Scientist: The target is Arabidopsis thaliana glutathione S-transferase U3: MAEKEEGVKLIGSWASPFSRRVEMALKLKGVPYDYLDEDYLVVKSPLLLQLNPVYKKVPVLVHNGKILPESQLILEYIDQTWTNNPILPQSPYDKAMARFWAKFVDEQVTMIGLRSLVKSEKRIDVAIEEVQELIMLLENQITGKKLFGGETIGFLDMVVGSMIPFCLARAWEGMGIDMIPEEKFPELNRWIKNLKEIEIVRECIPDREKHIEHMMKIVGRIKAV

The starting nanobody is: DVQLVESGGGLVQPGGSLRLSCAASGRTSRIYIMGWFRQAPGKEREFIGAINWRRVTRYYALSEYGRFTISRDNSKNTLYLQMNSLRPEDTAVYYCAASTTGYNPSDKEYGYWGQGTLVTVSS

The two are predicted to dock like this:
């Protein structure tokens, strides 16, 4: 126990949903850690390039000298290493489906909901509908549940929460788009309110105004090809 | 109503060390994050690092990691900044700051500030 709590460092970025979800997990587990903030809109630091030469991206977890990249893998490592307050569901099927939806969010929703939307010329209304079709799949998944993890915050809450309401939605807002309106997505909006009631979530959410400004720089870079 | 008082600044030779202190008083139970910033003449205020006052998480600007260490004394409501291997470019006014919200490296997110303490590194 004491050995697992020493020597934890997280190299991340305040604006990155991938870093935000890892901080949520560490805080949920009560793990002391040092957080090293990388401004990835600027030249990547020598330390980051040394620790993650393969993808050269944050987050990177360092635990007792062992280096782990990739936020979803880091979440699973944290859950296996510290067993209090489990993050993943217990049943093999539920665990597999949590991973499936997490992959769907990080790959498909981000591609369609940001890259395709931003590069759309005269088809913005069509692109909005496409994004909303993907989001409706998540609406169906949260219907009848307090959180994706049930009564307590879980793996999919951390992945979906960090990416959609507390990242992509900030870009959509900066673009003047209300992508998740209450009348169309009542269950997701209820879920977002439930998330905001959780202290560790509130502690990890970036400042709204600063994050919108940051996301609009990302949008600009996408437009520039 | 939080008040912050820095101390420990002064003149130090290159390669030397210095420890800054920041004593917090007043309604300190409202503090989530305490941190250090610095401002050299003619430059923008720069984030150095912060500590989550409730969970003991330490946040560092990656460029300053290794030379500077942030710590706290639980019994005294005091934040420290240990600076080692000091260089002339570390010359600046160092500010203690506190926030009632979560971690952010932007000085705009800190509602409480000390008056600053001057650190001069010269050969």
């Amino acid at each position: 126990m004491a050995e697992k709590e020493e020597g934890v460092k997280l190299i991340g970025s305040w604006a990155s949903p991938f870093s935000r979800r890892v901080e949520m997990a560490l805080k949920l587990k009560g793990v002391p850690y040092d957080y090293l903030d990388e401004d990835y809109l600027v030249v990547k630091s020598p330390l980051l390039l040394q620790l993650n030469p393969v993808y050269k991206k944050v987050p990177v977890l360092v635990h007792n000298g062992k280096i782990l990249p990739e936020s979803q893998l880091i979440l699973e490592y944290i859950d296996q290493t510290w067993t209090n307050n489990p993050i993943l569901p217990q049943s093999p099927y539920d665990k597999a489906m949590a991973r499936f939806w997490a992959k769907f969010v990080d790959e498909q929703v981000t591609m369609i909901g940001l890259r395709s939307l931003v590069k759309s010329e005269k088809r913005i209304d069509v692109a909005i509908e496409e994004v909303q079709e993907l989001i409706m799949l998540l609406e169906n998944q949260i219907t009848g549940k307090k959180l994706f993890g049930g009564e307590t915050i879980g793996f999919l809450d951390m992945v979906v929460g960090s990416m959609i309401p507390f990242c992509l939605a900030r870009a959509w807002e900066g673009m003047g788009i209300d992508m998740i309106p209450e009348e169309k997505f009542p269950e997701l909006n209820r879920w977002i309110k439930n998330l905001k009631e959780i202290e560790i979530v509130r502690e990890c959410i970036p400042d709204r105004e600063k994050h919108i400004e940051h996301m609009m720089k990302i949008v600009g870079r996408i437009k520039a090809v | 109503d939080v008040q912050l008082v820095e101390s420990g600044g002064g003149l130090v030779q290159p390669g030397g060390s210095l420890r800054l202190s920041c004593a917090a008083s007043g309604r300190t139970s409202r503090i989530y994050i305490m941190g250090w910033f610095r401002q050299a003449p003619g430059k923008e205020r720069e984030f150095i690092g912060a500590i989550n006052w409730r969970r003991v998480t330490r946040y560092y600007a990656l460029s300053e990691y290794g030379r500077f260490t942030i710590s706290r004394d639980n019994s005294k409501n005091t934040l420290y900044l240990q600076m080692n291997s000091l260089r002339p470019e570390d010359t600046a006014v160092y500010y203690c700051a506190a926030s009632t919200t979560g971690y952010n490296p932007s000085d705009k997110e800190y509602g409480y500030w000390g008056q600053g303490t001057l650190v001069t590194v010269s050969s």

How does it sit?

Colleague: The structures are modelled, so every effect on binding is a prediction, not a measurement. Numbering is sequential along each chain. Binder Arg58 in CDR2 and framework Tyr60 form backbone hydrogen bonds with the target strand from Tyr33 to Asp37. Binder Arg55 meets nearby helices, while CDR3 reaches target Trp14 and Lys210.

Scientist: Arg55 lies against target Lys27 and forms salt bridges with Glu199 and Glu203, while CDR3's Pro105 touches target Trp14. If I introduce R55K/P105F, does binding go down?

Colleague: No, predicted binding holds about steady, so the start remains our template. Lys55 loses the salt bridges, while Phe105 contacts target Trp14, Tyr35 and Asp37. The loss and gain may cancel.

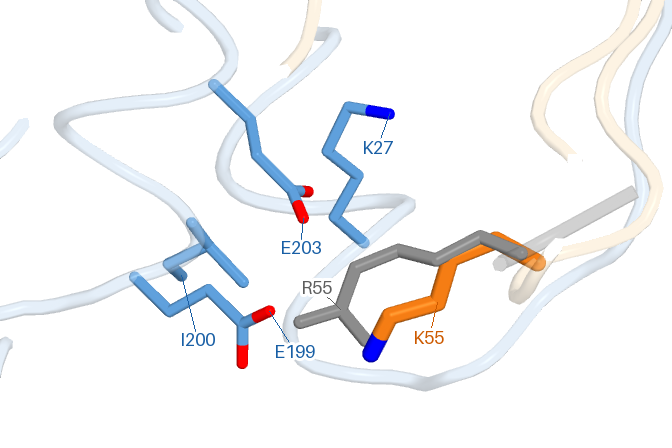
R55K beside target Lys27, Glu199 and Glu203, with the old side chain gray, the new one orange and target residues blue. In every panel, a dashed line is a polar contact in that particular model; the description keeps to bonds found in a majority of the models.

Scientist: CDR2's Tyr59 hydrogen-bonds to target Lys27 and rests on Tyr35. Any binding penalty from Y59W/P105M, which also replaces the proline by target Trp14?

Colleague: None predicted, and no real bonus either, so the template stays. The binder's placement is uncertain, leaving no contacts to explain this.

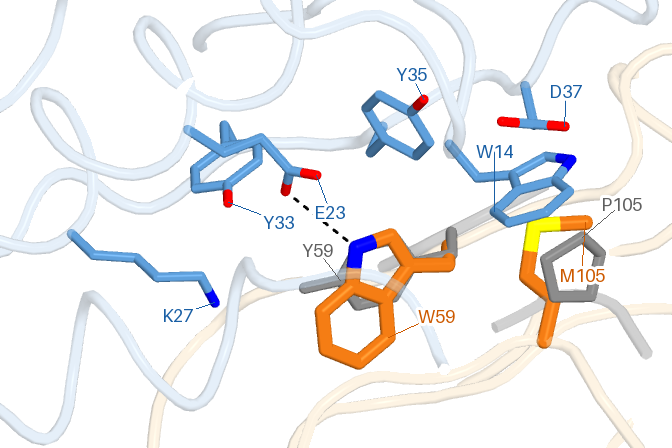
Y59W/P105M with target Trp14, Lys27 and Tyr35.

Scientist: Arg58 forms a salt bridge with target Asp34, and CDR3's Tyr103 touches target Tyr35 and hydrogen-bonds to Asp37. Does R58I/Y103M reduce affinity?

Colleague: Yes, it probably reduces predicted affinity, and the template stands. No reliable pose emerges, though hydrophobic replacements may suit those target aspartates less well.

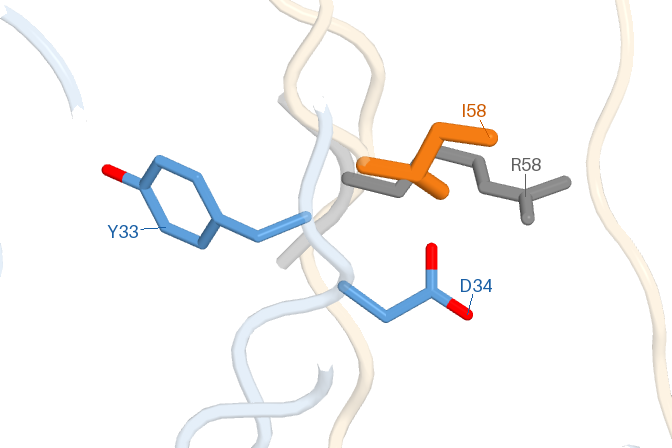
R58I with target Tyr33 and Asp34.

Scientist: CDR2's Thr57 rests on target Tyr33, next to Arg58's pairing with target Asp34. If I introduce T57K/R58D, does binding go down?

Colleague: Yes, it is predicted to drop, so neither mutation stays. The geometry is unresolved, but Asp58 could repel target Asp34.

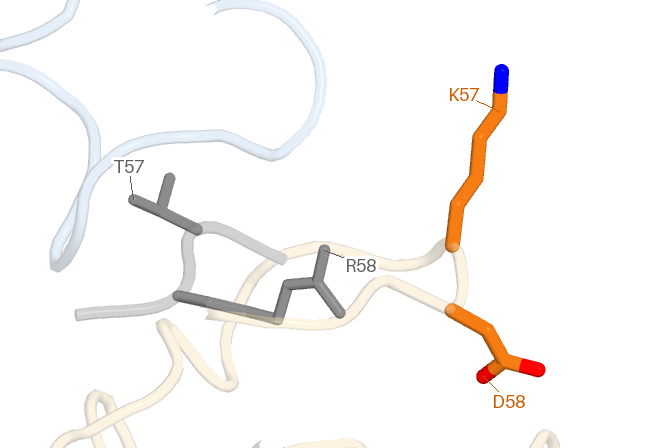
T57K/R58D, with the old binder laid onto the new pose.

Scientist: CDR1's Tyr32 only grazes target Glu199, as CDR2's Val56 does target Tyr33. Any binding penalty from Y32H/V56P?

Colleague: None; it's a large predicted bonus, and this design becomes the template. His32 has no stable contact, but Pro56 nestles against target Pro32 and makes a backbone hydrogen bond with Tyr33. Proline restricts the backbone and may hold it ready for strand pairing, although either mutation could contribute.

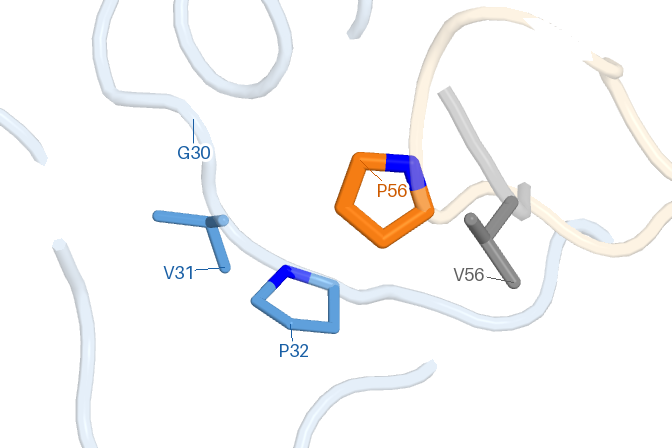
V56P with target Gly30, Val31 and Pro32.

Scientist: Binder Pro56, Thr57 and Arg58 now run along the target from Pro32 to Tyr35. Does P56F/T57M/R58Y reduce affinity?

Colleague: Yes, computed affinity falls sharply, so we keep the template. There is no dependable pose to inspect, but these bulky replacements might disturb the strand pairing.

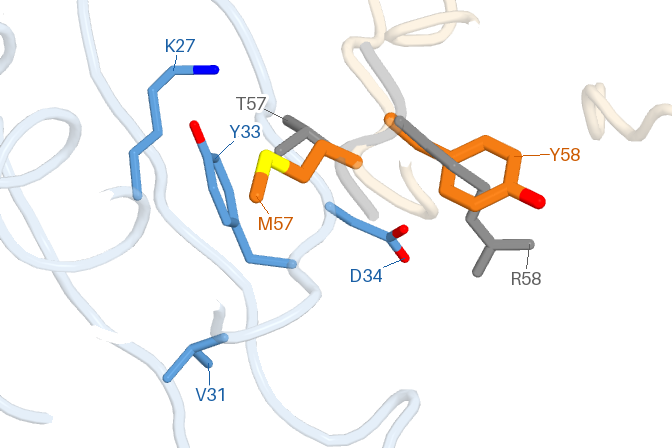
T57M/R58Y with target Lys27, Val31, Tyr33 and Asp34.

Scientist: Arg58 pairs with target Asp34, and Tyr59 hydrogen-bonds to target Lys27. If I introduce R58H/Y59F, does binding go down?

Colleague: Yes, it drops steeply in the prediction, and both mutations are discarded. The pose is uncertain. Giving up arginine's charge and tyrosine's hydroxyl together may remove too much polar anchoring.

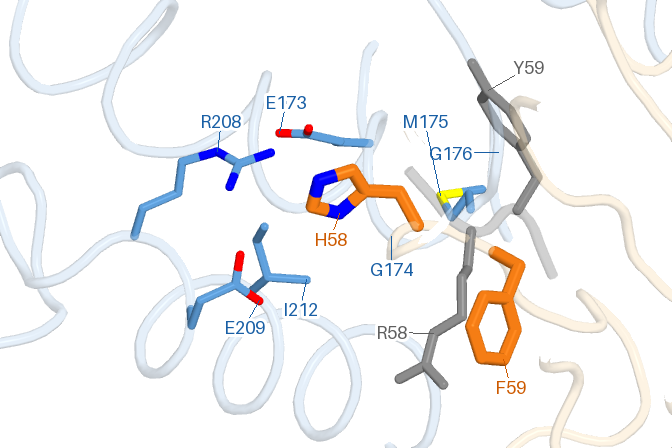
R58H/Y59F with target Glu173, Met175, Arg208 and Glu209, the old binder laid onto the new pose.

Scientist: Pro56 meets target Pro32 and Tyr33, while CDR3's Ser106 brushes target Lys210. Any binding penalty from P56V/S106I?

Colleague: Yes, the prediction suggests a probable penalty, so the template stays. Val56 keeps proline's contacts and Ile106 touches target Asp37, but binder Arg55 comes close to the similarly charged target Lys27. That repulsion or a more flexible CDR2 could be responsible.

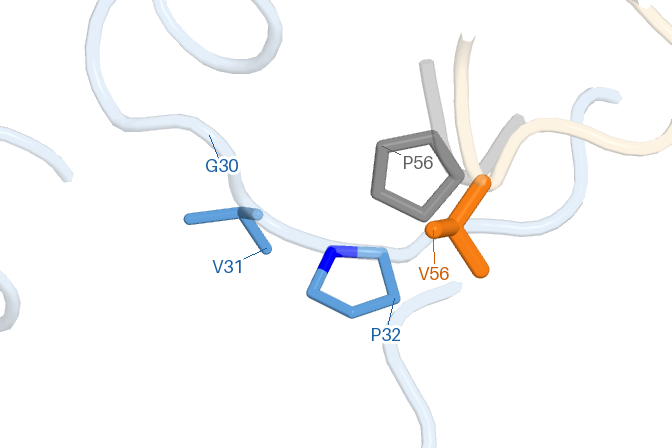
P56V with target Gly30, Val31 and Pro32.

Scientist: Arg55 still pairs with target Glu199 and Glu203, whereas CDR3's Thr100 and Asn104 have no lasting contacts. Does R55F/T100L/N104W reduce affinity?

Colleague: No, it raises predicted affinity, giving a new template. Phe55 lies against target Lys27, Glu199, Ile200 and Glu203, and Trp104 against target Tyr35 and Asp37. Leu100 remains unengaged, while binder His32 gains a hydrogen bond to target Glu203. The charged helical patch may suit a ring because Ile200 and its neighbours' carbon chains offer nonpolar surface, but no mutation is isolated here.

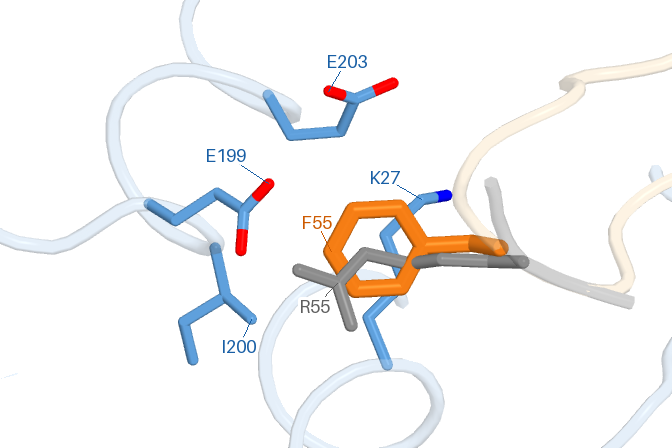
R55F with target Lys27, Glu199, Ile200 and Glu203.

Scientist: Pro56 sits on target Pro32 and bonds to the Tyr33 backbone, while CDR3's Gly111 has no regular partner. If I introduce P56A/G111D, does binding go down?

Colleague: Yes, modelled binding drops a great deal, and the template is retained. Ala56 only skims target Tyr33, without the packing or backbone bond. That fits proline organizing this segment, though Asp111 may also matter.

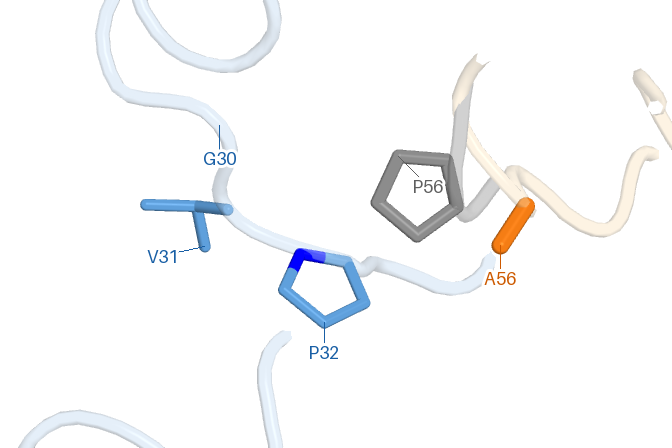
P56A with target Gly30, Val31 and Pro32.

Scientist: Arg58 has its salt bridge to target Asp34, and Tyr103 now leans on target Asp207 and Lys210. Any binding penalty from R58H/Y103I?

Colleague: Essentially none is predicted, nor a bonus, so the template stands. His58 loses the salt bridge but keeps the backbone bonds to target Tyr33 and Tyr35. Ile103 still touches target Asp207, and binder Trp104 and Pro105 pick up target Trp14. In this template, the backbone at 58 may matter more than the charge.

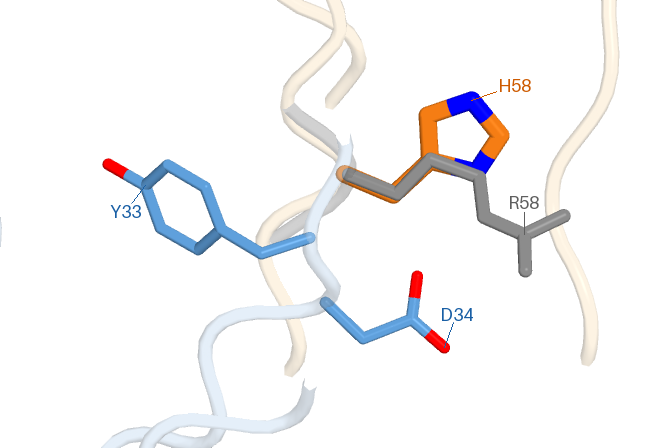
R58H with target Tyr33 and Asp34.

Scientist: Tyr103 contacts target Asp207 and Lys210, and Ser106 just reaches that lysine. Does Y103G/S106D reduce affinity?

Colleague: No, it leaves expected affinity about as is, and isn't carried forward. Gly103 loses contact, while Asp106 forms a salt bridge with target Lys210, perhaps compensating. Binder Tyr59 and Tyr60 also lose hydrogen bonds to target Lys27 and Asp37, respectively.

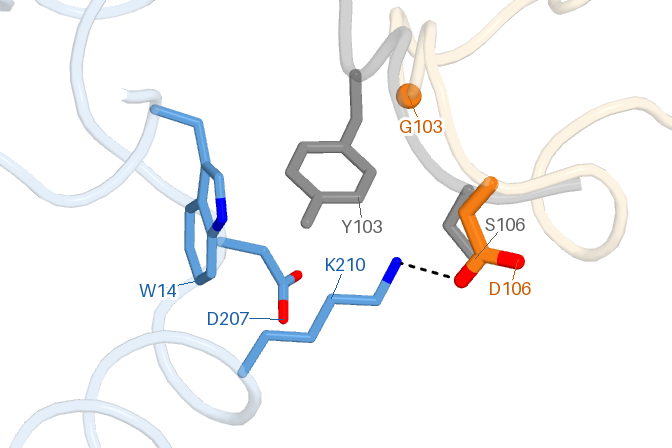
Y103G/S106D with target Trp14, Asp207 and Lys210.

Scientist: Phe55 covers the patch around target Ile200, and Ser106 lightly meets target Lys210. If I introduce F55N/S106Q, does binding go down?

Colleague: Yes, the predicted drop is large, so the template stays. Asn55 offers only a hydrogen bond to target Glu203, while Gln106 touches target Trp14 and Lys210. A small polar side chain probably cannot replace the ring's broad packing, although Gln106 could share the blame.

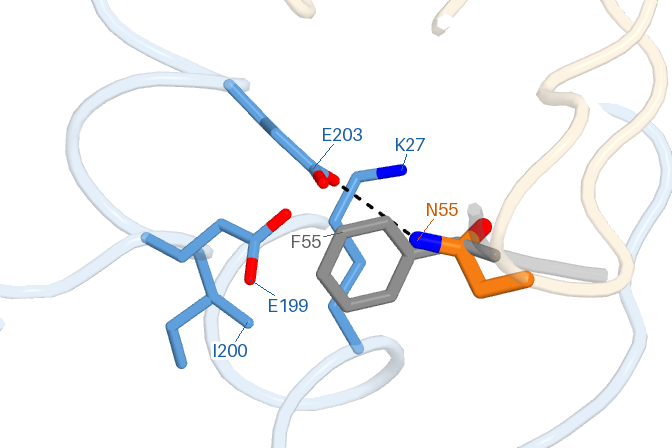
F55N with target Lys27, Glu199, Ile200 and Glu203.

Scientist: Thr57 rests on target Tyr33, and Pro105 has no persistent contact in this template. Any binding penalty from T57V/P105R?

Colleague: None; it's a computed bonus, and this becomes the template. Val57 stays on target Tyr33, while Arg105 lies against target Trp14 and forms a salt bridge with Asp37. Arginine's long, positive side chain plausibly suits an aromatic ring beside an acid. The gain comes despite binder Tyr59 losing its hydrogen bond to target Lys27.

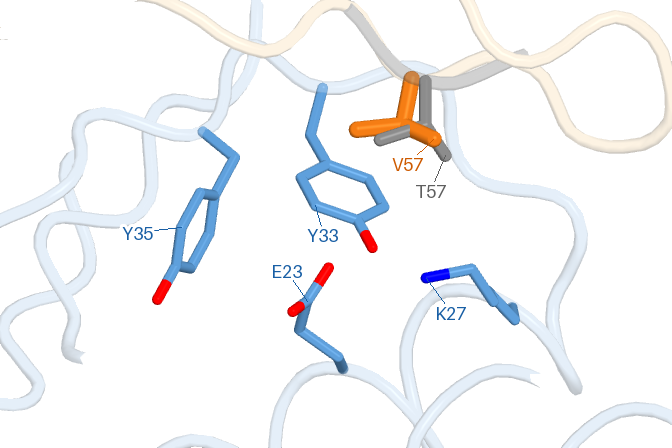
T57V with target Glu23, Lys27, Tyr33 and Tyr35.

Scientist: In CDR3, Tyr103 now hydrogen-bonds to the backbone of target Ile205 and touches Pro206 and Asp207. Binder Trp104 covers target Tyr35 and Asp37, and binder Glu109 pairs with target Lys210. Does Y103G/W104Y/E109D reduce affinity?

Colleague: No, predicted affinity is about the same, and the template is unchanged. Gly103 loses its contacts, but Tyr104 keeps target Tyr35 and Asp109 keeps the salt bridge. This again suggests that the side chain at 103 is dispensable.

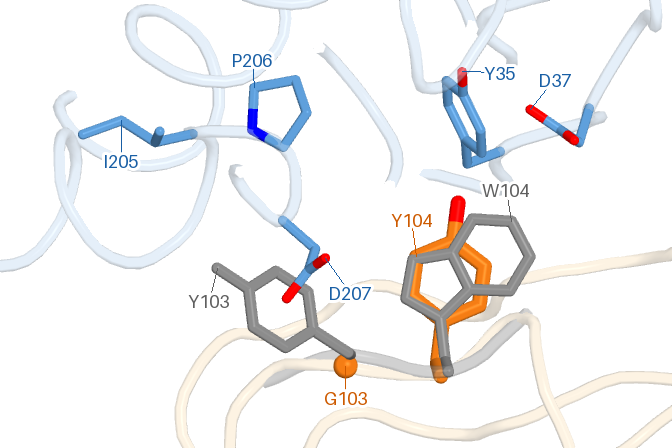
Y103G/W104Y with target Tyr35, Asp37, Ile205, Pro206 and Asp207.

Scientist: CDR2's Trp53 makes no consistent contact, and Val57 sits on target Tyr33. If I introduce W53L/V57T, does binding go down?

Colleague: No, it holds roughly steady in the prediction, so we keep the template. Leu53 is also unengaged, Thr57 touches target Tyr33, and binder Tyr59 regains its bond to target Lys27. Tolerance of threonine hints that Arg105 drove the earlier gain, though W53L clouds the comparison.

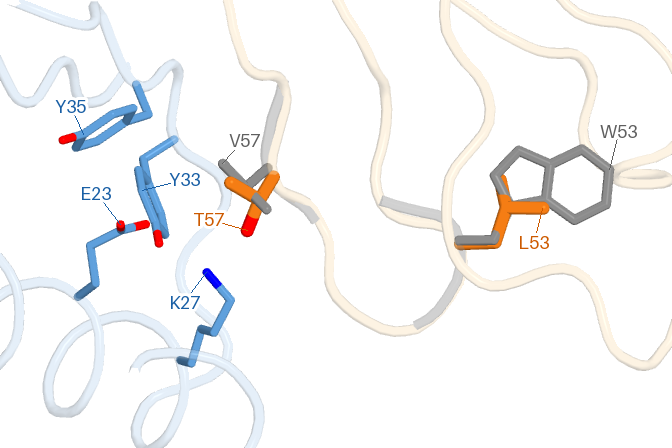
W53L/V57T with target Glu23, Lys27, Tyr33 and Tyr35.

Scientist: Which design is best overall?

Colleague: The one carrying Y32H/R55F/V56P/T57V/T100L/N104W/P105R, predicted to bind far better than the start, with a confidently modelled interface: DVQLVESGGGLVQPGGSLRLSCAASGRTSRIHIMGWFRQAPGKEREFIGAINWRFPVRYYALSEYGRFTISRDNSKNTLYLQMNSLRPEDTAVYYCAASLTGYWRSDKEYGYWGQGTLVTVSS

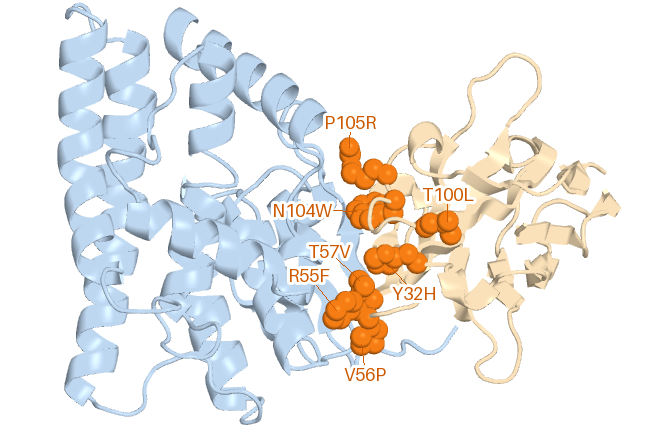
The whole final complex, target pale blue and binder pale orange, with side chains that differ from the start as orange spheres.

Scientist: So what does this target want from a binder?

Colleague: The predictions favor backbone pairing between binder positions 56, 58 and 60 and the target strand from Tyr33 to Asp37, with proline at 56. Around that, they favor phenylalanine at 55 over target Ile200, an aromatic at 104 on target Tyr35, and arginine at 105 reaching target Trp14 and Asp37. Binder position 57 accepts valine or threonine, 109 takes either acid opposite target Lys210, and 103 is permissive.

They argue against a small polar residue at 55, replacing Pro56, or putting an acid at 58 opposite target Asp34. Arginine is the safer choice there, although histidine is tolerated in one setting. Because the mutations come in groups, each of these preferences remains an inference.